Mutating a minibinder against a Moraxellaceae head-tail connector protein

The target is a head-tail connector protein from Moraxellaceae, or possibly one domain of it.

Target sequence: MSIIPIEVAMQHVYADEADQPQVERKLASAIETAEQFIGRRIYSTVEELNAARVAAAAQLSSVVQITSVPAPTPEGEVLQLIEESNQAAKYELTMQIRGIVVNPALEIGILLILGDLYANRENTTDKTANELPMGAKHHLQPYRVMGV

Starting minibinder sequence: GDDDIVRALFRRISQLLELILLMLEEVDEDGNGDQEEFFEVLKEVLEQVLELIEELLESLEDDKEDREEAERLVRRAERIFKYVERRERR

This is the structural model for those sequences.
């Protein structure tokens, strides 16, 4: 389930029905941007958050298995590549565990980011926190994880 | 050398235990209701960690410093396991 219904997103940006696929892509980008800014995944319900945490805990079994494998010289290079992949997975697991259920402030922050993306009529996946609309930062900041 | 590999394994186990503690702290702060499955899964992971450390202990019989470090990791894992058991009770 989407954390923001597409109808709400379309209404926010005053989009024609023909633009719905573009708005869907930009909404997904706005959500990811908000999540990266706050350092937390955003879920639509407590049940989804709890399921994500169960899945994250279950994934630790894979980390334990990789840690238990001794790495002779050729396998040391393979283990290094697995460790690099595990660092990215560890980052994602941390975002999931620190997850938050959407609320009105997070919704407004996401919609403001969407509005900015839609007004520029560009499909961008690389947006820095310094380029967020100031209103979006104000709504998202209270939920931002410290130390990021 | 072999000492570098053993130290790397100890560091990875210590980091895994820290990640487990972070998960527990985040779940505790939320105060969300039905978390029984989460705690059951963490217990299973901690049992796997304890088995890993015991396997390392068997391979380290002649190195006193490595044995003492492995025993410290066992005590950490057991403390976390007891904490999870208390939380599982509600």
């Amino acid at each position: 389930m989407s954390i923001i219904p597409i109808e709400v997103a379309m209404q926010h940006v005053y989009a024609d029905e023909a633009d719905q696929p573009q708005v869907e892509r930009k909404l997904a980008s706005a959500i990811e941007t908000a999540e990266q800014f706050i350092g937390r995944r955003i879920y639509s319900t407590v049940e989804e958050l709890n399921a994500a945490r169960v899945a994250a805990a279950a994934q630790l079994s894979s980390v334990v298995q990789i840690t238990s494998v001794p790495a002779p010289t050729p396998e040391g290079e393979v283990l290094q590549l697995i460790e690099e992949s595990n660092q990215a997975a560890k980052y994602e697991l941390t975002m999931q565990i620190r997850g938050i259920v959407v609320n009105p402030a997070l919704e407004i922050g996401i919609l403001l980011i969407l509005g900015d993306l839609y007004a520029n009529r560009e499909n961008t996946t690389d947006k820095t926190a310094n380029e967020l609309p100031m209103g979006a930062k104000h709504h998202l900041q209270p939920y931002r994880v410290m130390g990021v | 050398g072999d000492d570098d590999i053993v130290r790397a394994l100890f560091r990875r186990i210590s980091q895994l235990l820290e990640l487990i503690l972070l998960m527990l702290e985040e779940v505790d702060e939320d105060g969300n209701g039905d978390q029984e499955e989460f705690f059951e899964v963490l217990k299973e992971v901690l049992e796997q960690v304890l088995e890993l450390i015991e396997e390392l202990l068997e391979s380290l019989e002649d190195d006193k410093e490595d044995r003492e470090e492995a025993e410290r990791l066992v005590r950490r894992a057991e403390r976390i396991f007891k904490y999870v058991e208390r939380r599982e009770r509600r």

All structures and effects described here come from a prediction model rather than measurement, and real binding may differ.

Following Asn32Gly/Val45Ala/Gln48Ala in the binder, the complex is predicted to be about equally stable, so the starting design remains the incumbent. Loop position 32 lets go of target Val46. On the second helix, Ala45 still reaches target Leu60, while Ala48 trades a hydrogen bond to target Ser61 for contact with Val64. These original side chains seem dispensable, at least together.

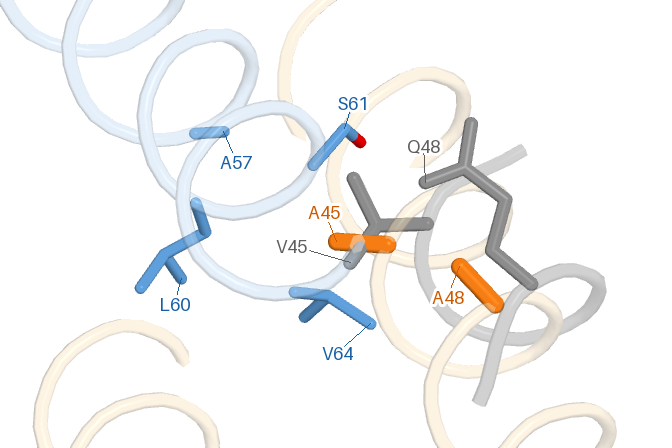
Val45Ala and Gln48Ala beside target Ala57, Leu60, Ser61 and Val64, with old side chains in gray, new ones in orange and target residues in blue. The close-ups each come from a single predicted structure, whose polar contacts are dashed; only those that persist from model to model count as bonds in the text.

Grafting Arg12Lys/Phe38Tyr/Leu52Gln onto the incumbent greatly loosens its predicted grip. On the first helix, Lys12 moves from target Thr67 and Glu83 to Val63, Val64 and Asn86. On the second, Tyr38 keeps phenylalanine's partners, and Gln52 leaves target Thr67 and Ser68 to bond with the Val64 backbone. The binder's Glu26 loses its salt bridge to target Arg98, and its Asp4 approaches the like-charged target Glu75, costs that may outweigh the new contacts.

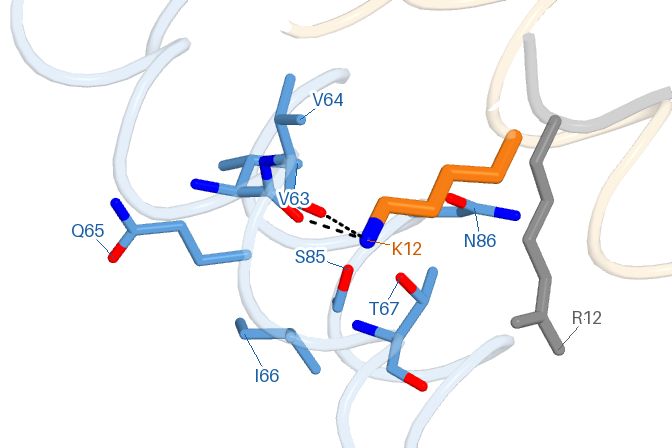
Arg12Lys among target Val63, Val64, Thr67 and Asn86.

As for Arg12Glu/Gln48Thr, predicted binding is essentially unaffected, and the incumbent stays. The binder's Glu12 gains a salt bridge to target Lys90 and a hydrogen bond to Asn86, but lies near the negative Glu83, so attraction and repulsion may cancel. Thr48 gives up the bond to target Ser61 and rests against Val64, again suggesting that this bond is replaceable.

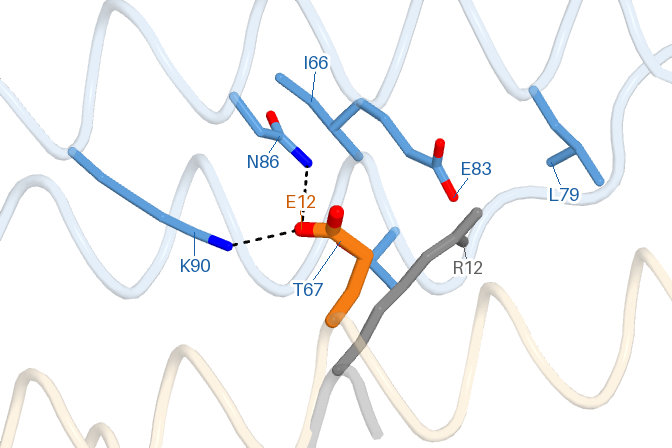
Arg12Glu with target Glu83, Asn86 and Lys90.

The mutant Leu22Tyr/Phe38Trp/Val41Met is predicted to be strongly destabilizing for binding. It cannot be placed reliably on the target, so its contacts are unknown. In the incumbent, Leu22 skims target Ile97 and Arg98, while Phe38 and Val41 lie against the target helix bearing Arg53, Val54, Ala57 and Ala58. Every replacement is larger, making crowding a plausible cause.

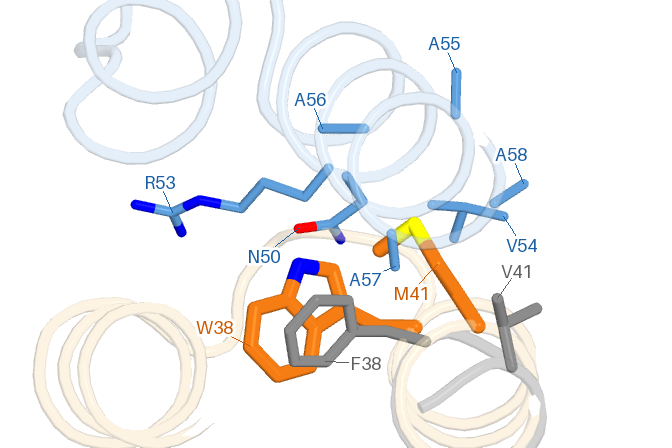
Phe38Trp and Val41Met, overlaid on the incumbent's pose, near target Arg53, Val54, Ala57 and Ala58.

The binder is changed by Phe38His/Val45Ala/Leu52Ile, and severe impairment of binding is expected. His38 hydrogen-bonds to the backbone of target Asn50 and keeps Arg53, but abandons Val54 and Ala57. Ala45 only grazes the target, Ile52 shifts to target Val64, and the Glu26 salt bridge disappears. Since Val45Ala was tolerated earlier, suspicion falls more on the other mutations, particularly the polar ring facing a nonpolar patch.

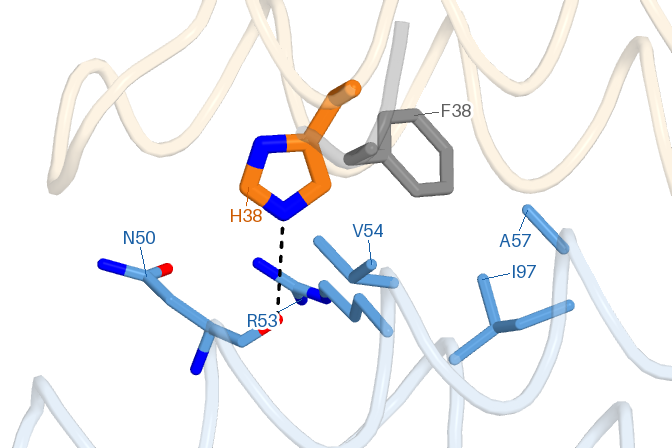
Phe38His with target Asn50, Arg53, Val54 and Ala57.

With Met23Leu/Phe38Glu/Val45Gln, the binder appears in the model to bind less tightly. Leu23, on the first helix, keeps target Ile97 but exchanges Ala56 and Leu60 for Arg53 and Ala57. Glu38 retains only target Val54, and Gln45 leaves Leu60 to hydrogen-bond with Ser61. Polar groups probably compensate poorly for the hydrophobic contact lost along the binder's second helix.

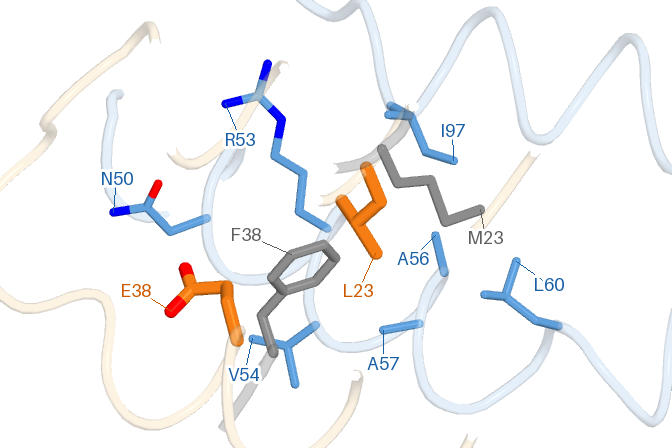
Met23Leu and Phe38Glu near target Arg53, Val54, Ala57 and Ile97.

Following Leu9Gln/Phe38Tyr, the modelled complex is less stable. Gln9, on the first helix, bonds to the backbone of target Thr67, a residue that leucine simply leaned against. Tyr38 again keeps its partners, yet as in the earlier tyrosine mutant, the binder's Glu26 loses target Arg98 and its Val27 loses Arg53. The added hydroxyl may nudge this end of the binder out of place.

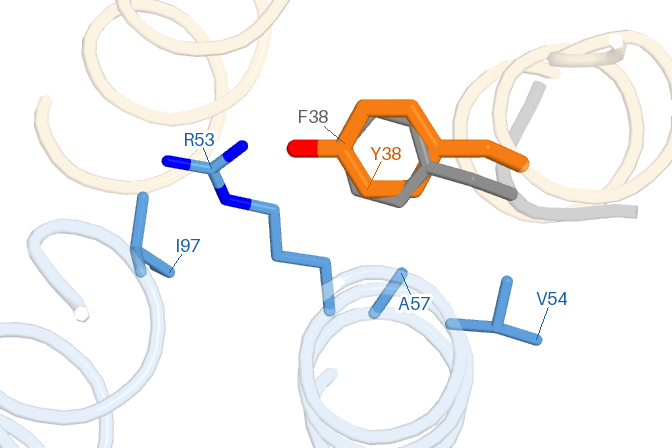
Phe38Tyr beside target Arg53, Val54 and Ala57.

Adding Leu16Glu/Val41Leu to the incumbent sharply weakens its predicted hold. Leu16 lay on target Leu60 and Val64, whereas Glu16 hardly reaches the surface. Leu41 shifts from target Ala58 toward Val54, and the binder's neighboring Leu42 loses Ala57. Either could be responsible: a charge is costly to bury against hydrocarbon, and a longer side chain may prop the helices apart.

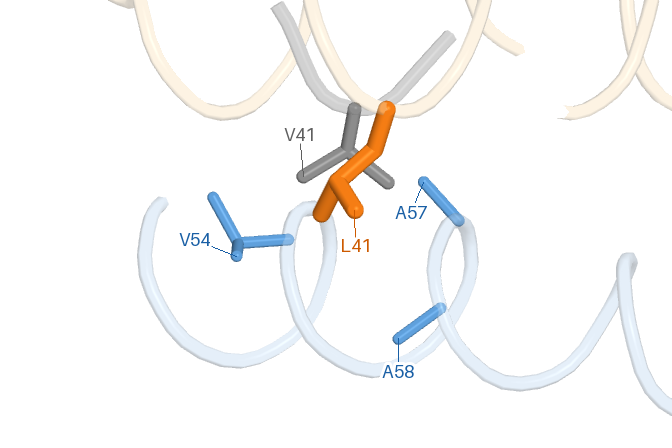
Val41Leu opposite target Val54, Ala57 and Ala58.

In the case of Leu19Trp/Phe38Val, predicted binding suffers. Trp19, midway along the first helix, keeps target Leu60 and Lys90, adds Leu93 and Ile97, and hydrogen-bonds to Thr94. However, Val38 no longer reaches target Ala57, and the binder's Met23, Glu26 and Val41 lose target Leu60, Arg98 and Ala58, respectively. A richer set of contacts at one position need not improve the whole interface.

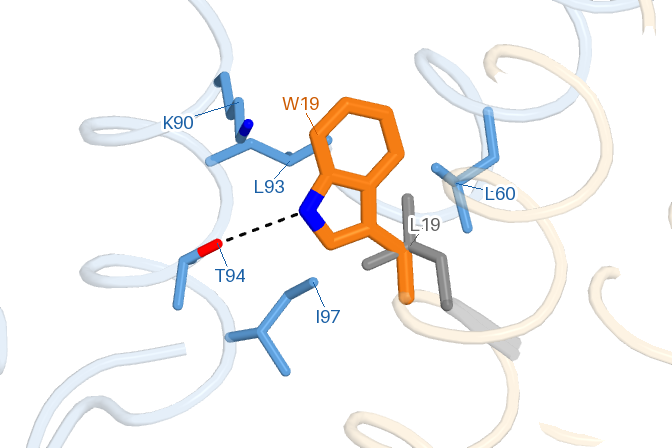
Leu19Trp among target Leu60, Lys90, Leu93, Thr94 and Ile97.

For Met23Val/Val27Met, the computed verdict is strongly destabilizing for binding. Met23 spanned target Ala56, Leu60 and Ile97, but the shorter valine reaches only Ile97. One helical turn along, Met27 loses valine's contact with target Arg53 and finds no lasting substitute. Moving bulk between these positions apparently leaves the target's hydrophobic surface poorly covered.

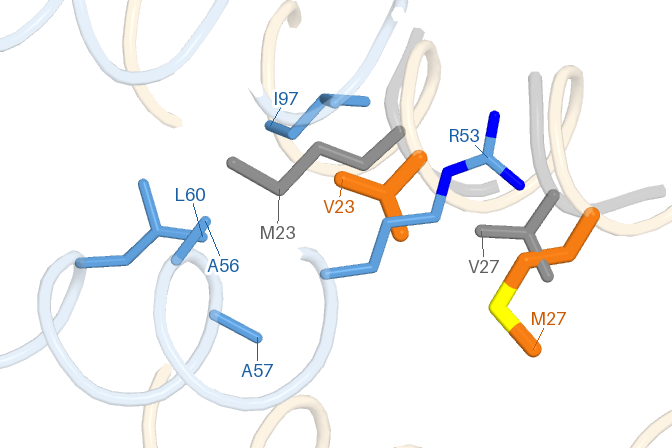
Met23Val and Val27Met near target Arg53, Ala56, Leu60 and Ile97.

The binder next takes Leu19Tyr/Asp30Lys, and a large impairment of binding is predicted. Tyr19 keeps target Lys90 but loses Leu60. At the end of the first helix, Asp30 formed a salt bridge with target Arg53, whereas Lys30 sits near target Arg40, positive against positive. The charge reversal is a likely contributor, though it cannot be separated from the lost packing.

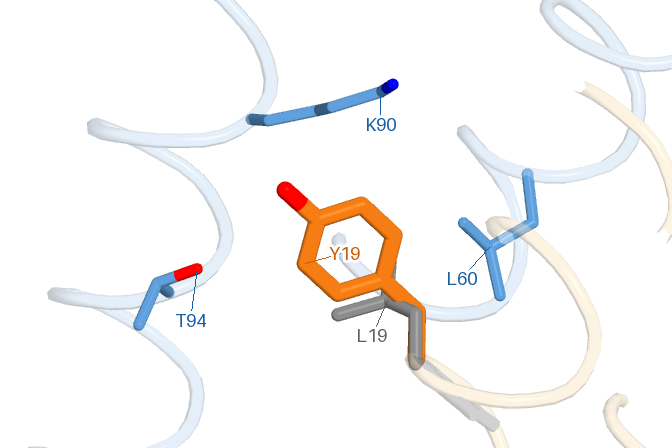
Leu19Tyr with target Leu60, Lys90 and Thr94.

With Leu19Ile/Asn32Glu/Phe38Met, the binder is expected to bind less tightly. Ile19 preserves contact with target Leu60 and Lys90, and Glu32 releases Val46, as glycine did without apparent harm. Met38 only brushes target Arg53, Val54 and Ala57. Methionine is hydrophobic too, so this hints that the shape of the phenyl ring matters as well.

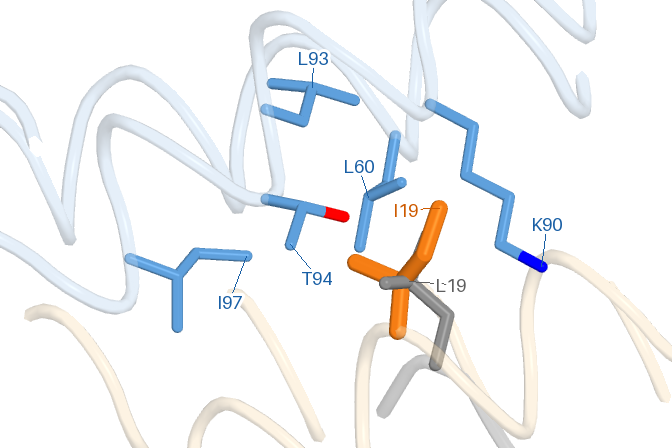
Leu19Ile near target Leu60, Lys90 and Ile97.

Following Leu9Thr/Arg12Gln/Met23Leu, the complex is predicted to be more stable, and this mutant becomes the incumbent. The binder shifts on the target. Thr9 leaves target Thr67 and only skims Val64 and Ile66. Gln12 meets target Val64 and hydrogen-bonds to Asn86, bringing no charge to a site flanked by Glu83 and Lys90. Leu23 lies against target Ile97 and Arg98.

The binder's Leu19 also trades target Leu60 for Thr94 and, along with Leu22, reaches target Val148. The gain may come from this overall reseating. No single mutation can claim it, and Met23Leu has already appeared in a mutant that fared worse.

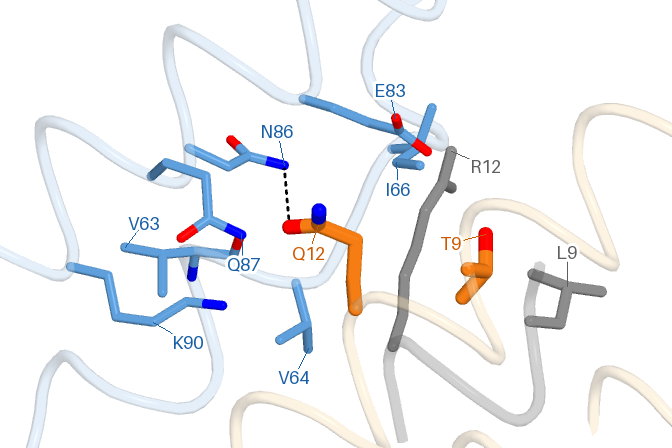
Arg12Gln and Leu9Thr near target Val64, Ile66, Glu83 and Asn86.

Grafting Ile5Val/Glu40Ala onto the new incumbent leaves its predicted grip about the same, so neither is kept. Near the binder's amino terminus, Ile5 only grazed target Ile66 and Leu79, while the smaller valine nestles against Ile66, Thr73 and Pro74. Position 40, on the second helix, has no lasting target contact in either form. The binder's Leu19 loses target Val148, perhaps offsetting the closer fit.

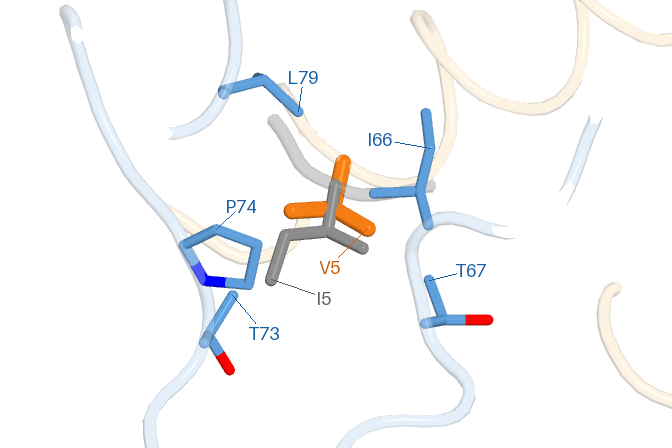
Ile5Val beside target Ile66, Thr73, Pro74 and Leu79.

As for Arg11Lys/Gly33Ala, computed binding is little affected, and the incumbent stands. Arg11, on the first helix, formed a salt bridge with target Glu83, which the shorter lysine scarcely reaches. Loop position 33 stays clear of the target, while the binder's Asn32 gains a hydrogen bond to target Asn50. The salt bridge may be worth little, or its loss may be compensated.

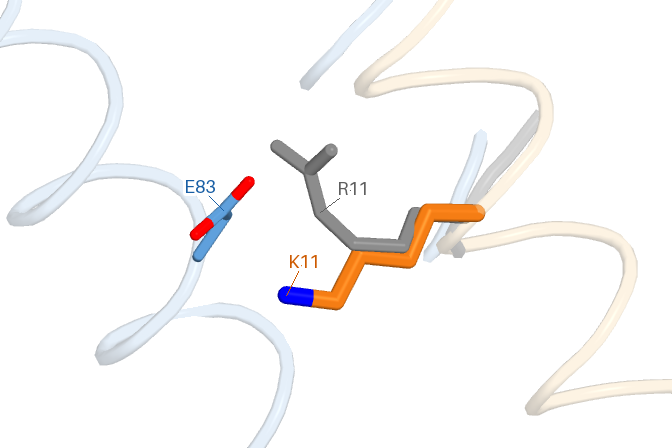
Arg11Lys and target Glu83.

The mutant Leu23Phe/Phe38Glu/Leu42Ile is predicted to destabilize binding severely. Phe23 keeps target Ile97 and moves onto Arg53 and Ala57, the very residues that Phe38 covered in the incumbent. Glu38 again touches only target Val54, and Ile42, like leucine, makes only glancing contact. The binder's Leu19 and Leu22 both lose target Val148. A ring supplied from the first helix does not seem to replace the one removed from the second.

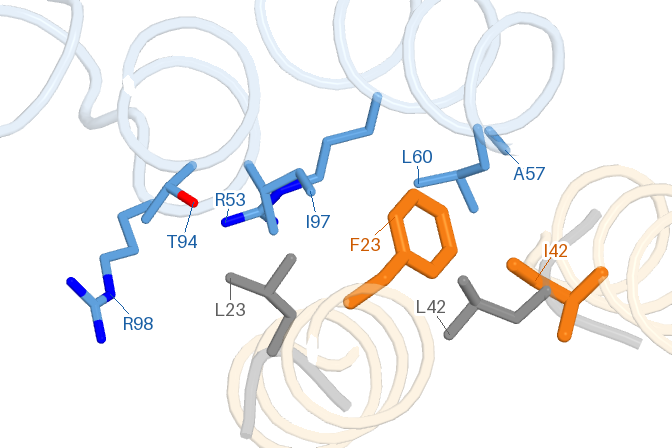
Leu23Phe and Leu42Ile near target Arg53, Ala57, Leu60 and Ile97.

The binder is changed by Gln12Glu/Leu16Gly, and impaired binding is expected. Glu12 again pairs with target Lys90 while sitting near Glu83, and it lacks glutamine's hydrogen bond to Asn86. Gly16 has no side chain to cover target Leu60 and Val64, and glycine also tends to weaken helices. Glutamate at 12 was tolerated in the starting design, so losing Leu16 is the likelier cause, although the pose has since shifted.

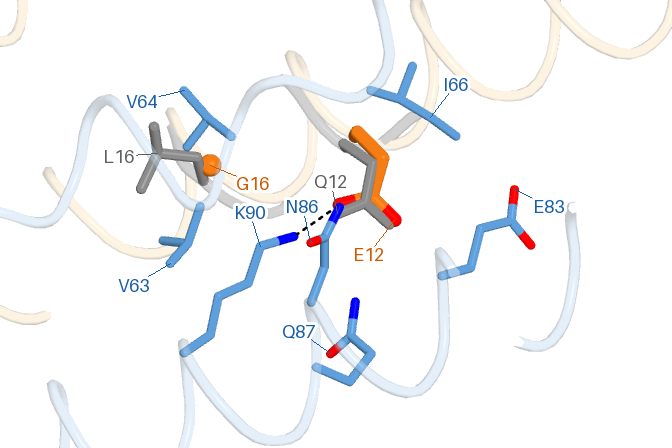
Gln12Glu and Leu16Gly near target Val64, Glu83, Asn86 and Lys90.

With Ile5Val/Arg79Glu, the binder is predicted to bind more tightly, and this mutant becomes the incumbent. Val5 again fits against target Ile66, Thr73 and Pro74. The binder's position 79, on its third helix, has no lasting target contact as arginine or glutamate. Ile5Val brought no gain alongside Glu40Ala, and the contacts do not explain the difference. An effect on overall charge or on the binder's own fold is possible.

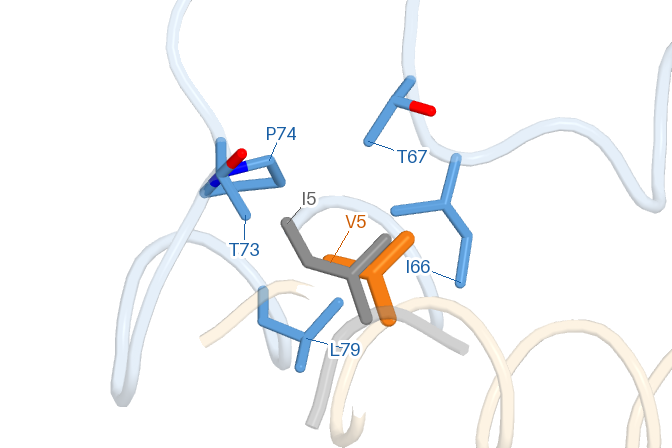
Ile5Val with target Ile66, Thr73 and Pro74.

This mutant is the best design overall, carrying Ile5Val/Leu9Thr/Arg12Gln/Met23Leu/Arg79Glu relative to the start. It is predicted to bind better than the starting design, through a confidently modelled interface.

Final sequence: GDDDVVRATFRQISQLLELILLLLEEVDEDGNGDQEEFFEVLKEVLEQVLELIEELLESLEDDKEDREEAERLVRRAEEIFKYVERRERR

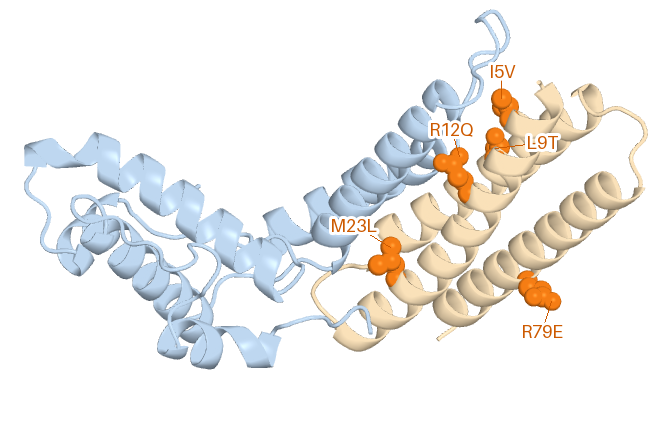
The whole final complex, with the target in pale blue, the binder in pale orange and side chains that differ from the start as orange spheres.

Against this target, the predictions favor a hydrophobic center supplied by the binder's first two helices. Phe38 covers target Arg53, Ala57 and Ile97, and every mutant replacing it fares worse, although none changes it alone. Leucines suit position 16, against target Leu60 and Val64, position 19, against Lys90, and position 23, against Ile97 and Arg98. Compact valines suit position 41, opposite target Ala57 and Ala58, and position 5, beside Ile66, Thr73 and Pro74.

Around that center, the favored design has acidic side chains at binder positions 26 and 30, pairing with target Arg98 and Arg53, and neutral glutamines at 12 and 15, hydrogen-bonding to target Asn86, Gln87 and Lys90. Binder positions 11, 32, 33, 40 and 48 appear more forgiving. The predictions argue against charge or glycine at 16, aromatic bulk at 19 or 23, a short side chain at 23, a positive charge at 30, a larger residue at 41 and any of the tested substitutes for Phe38. Because the mutations came in groups, each of these preferences remains an inference.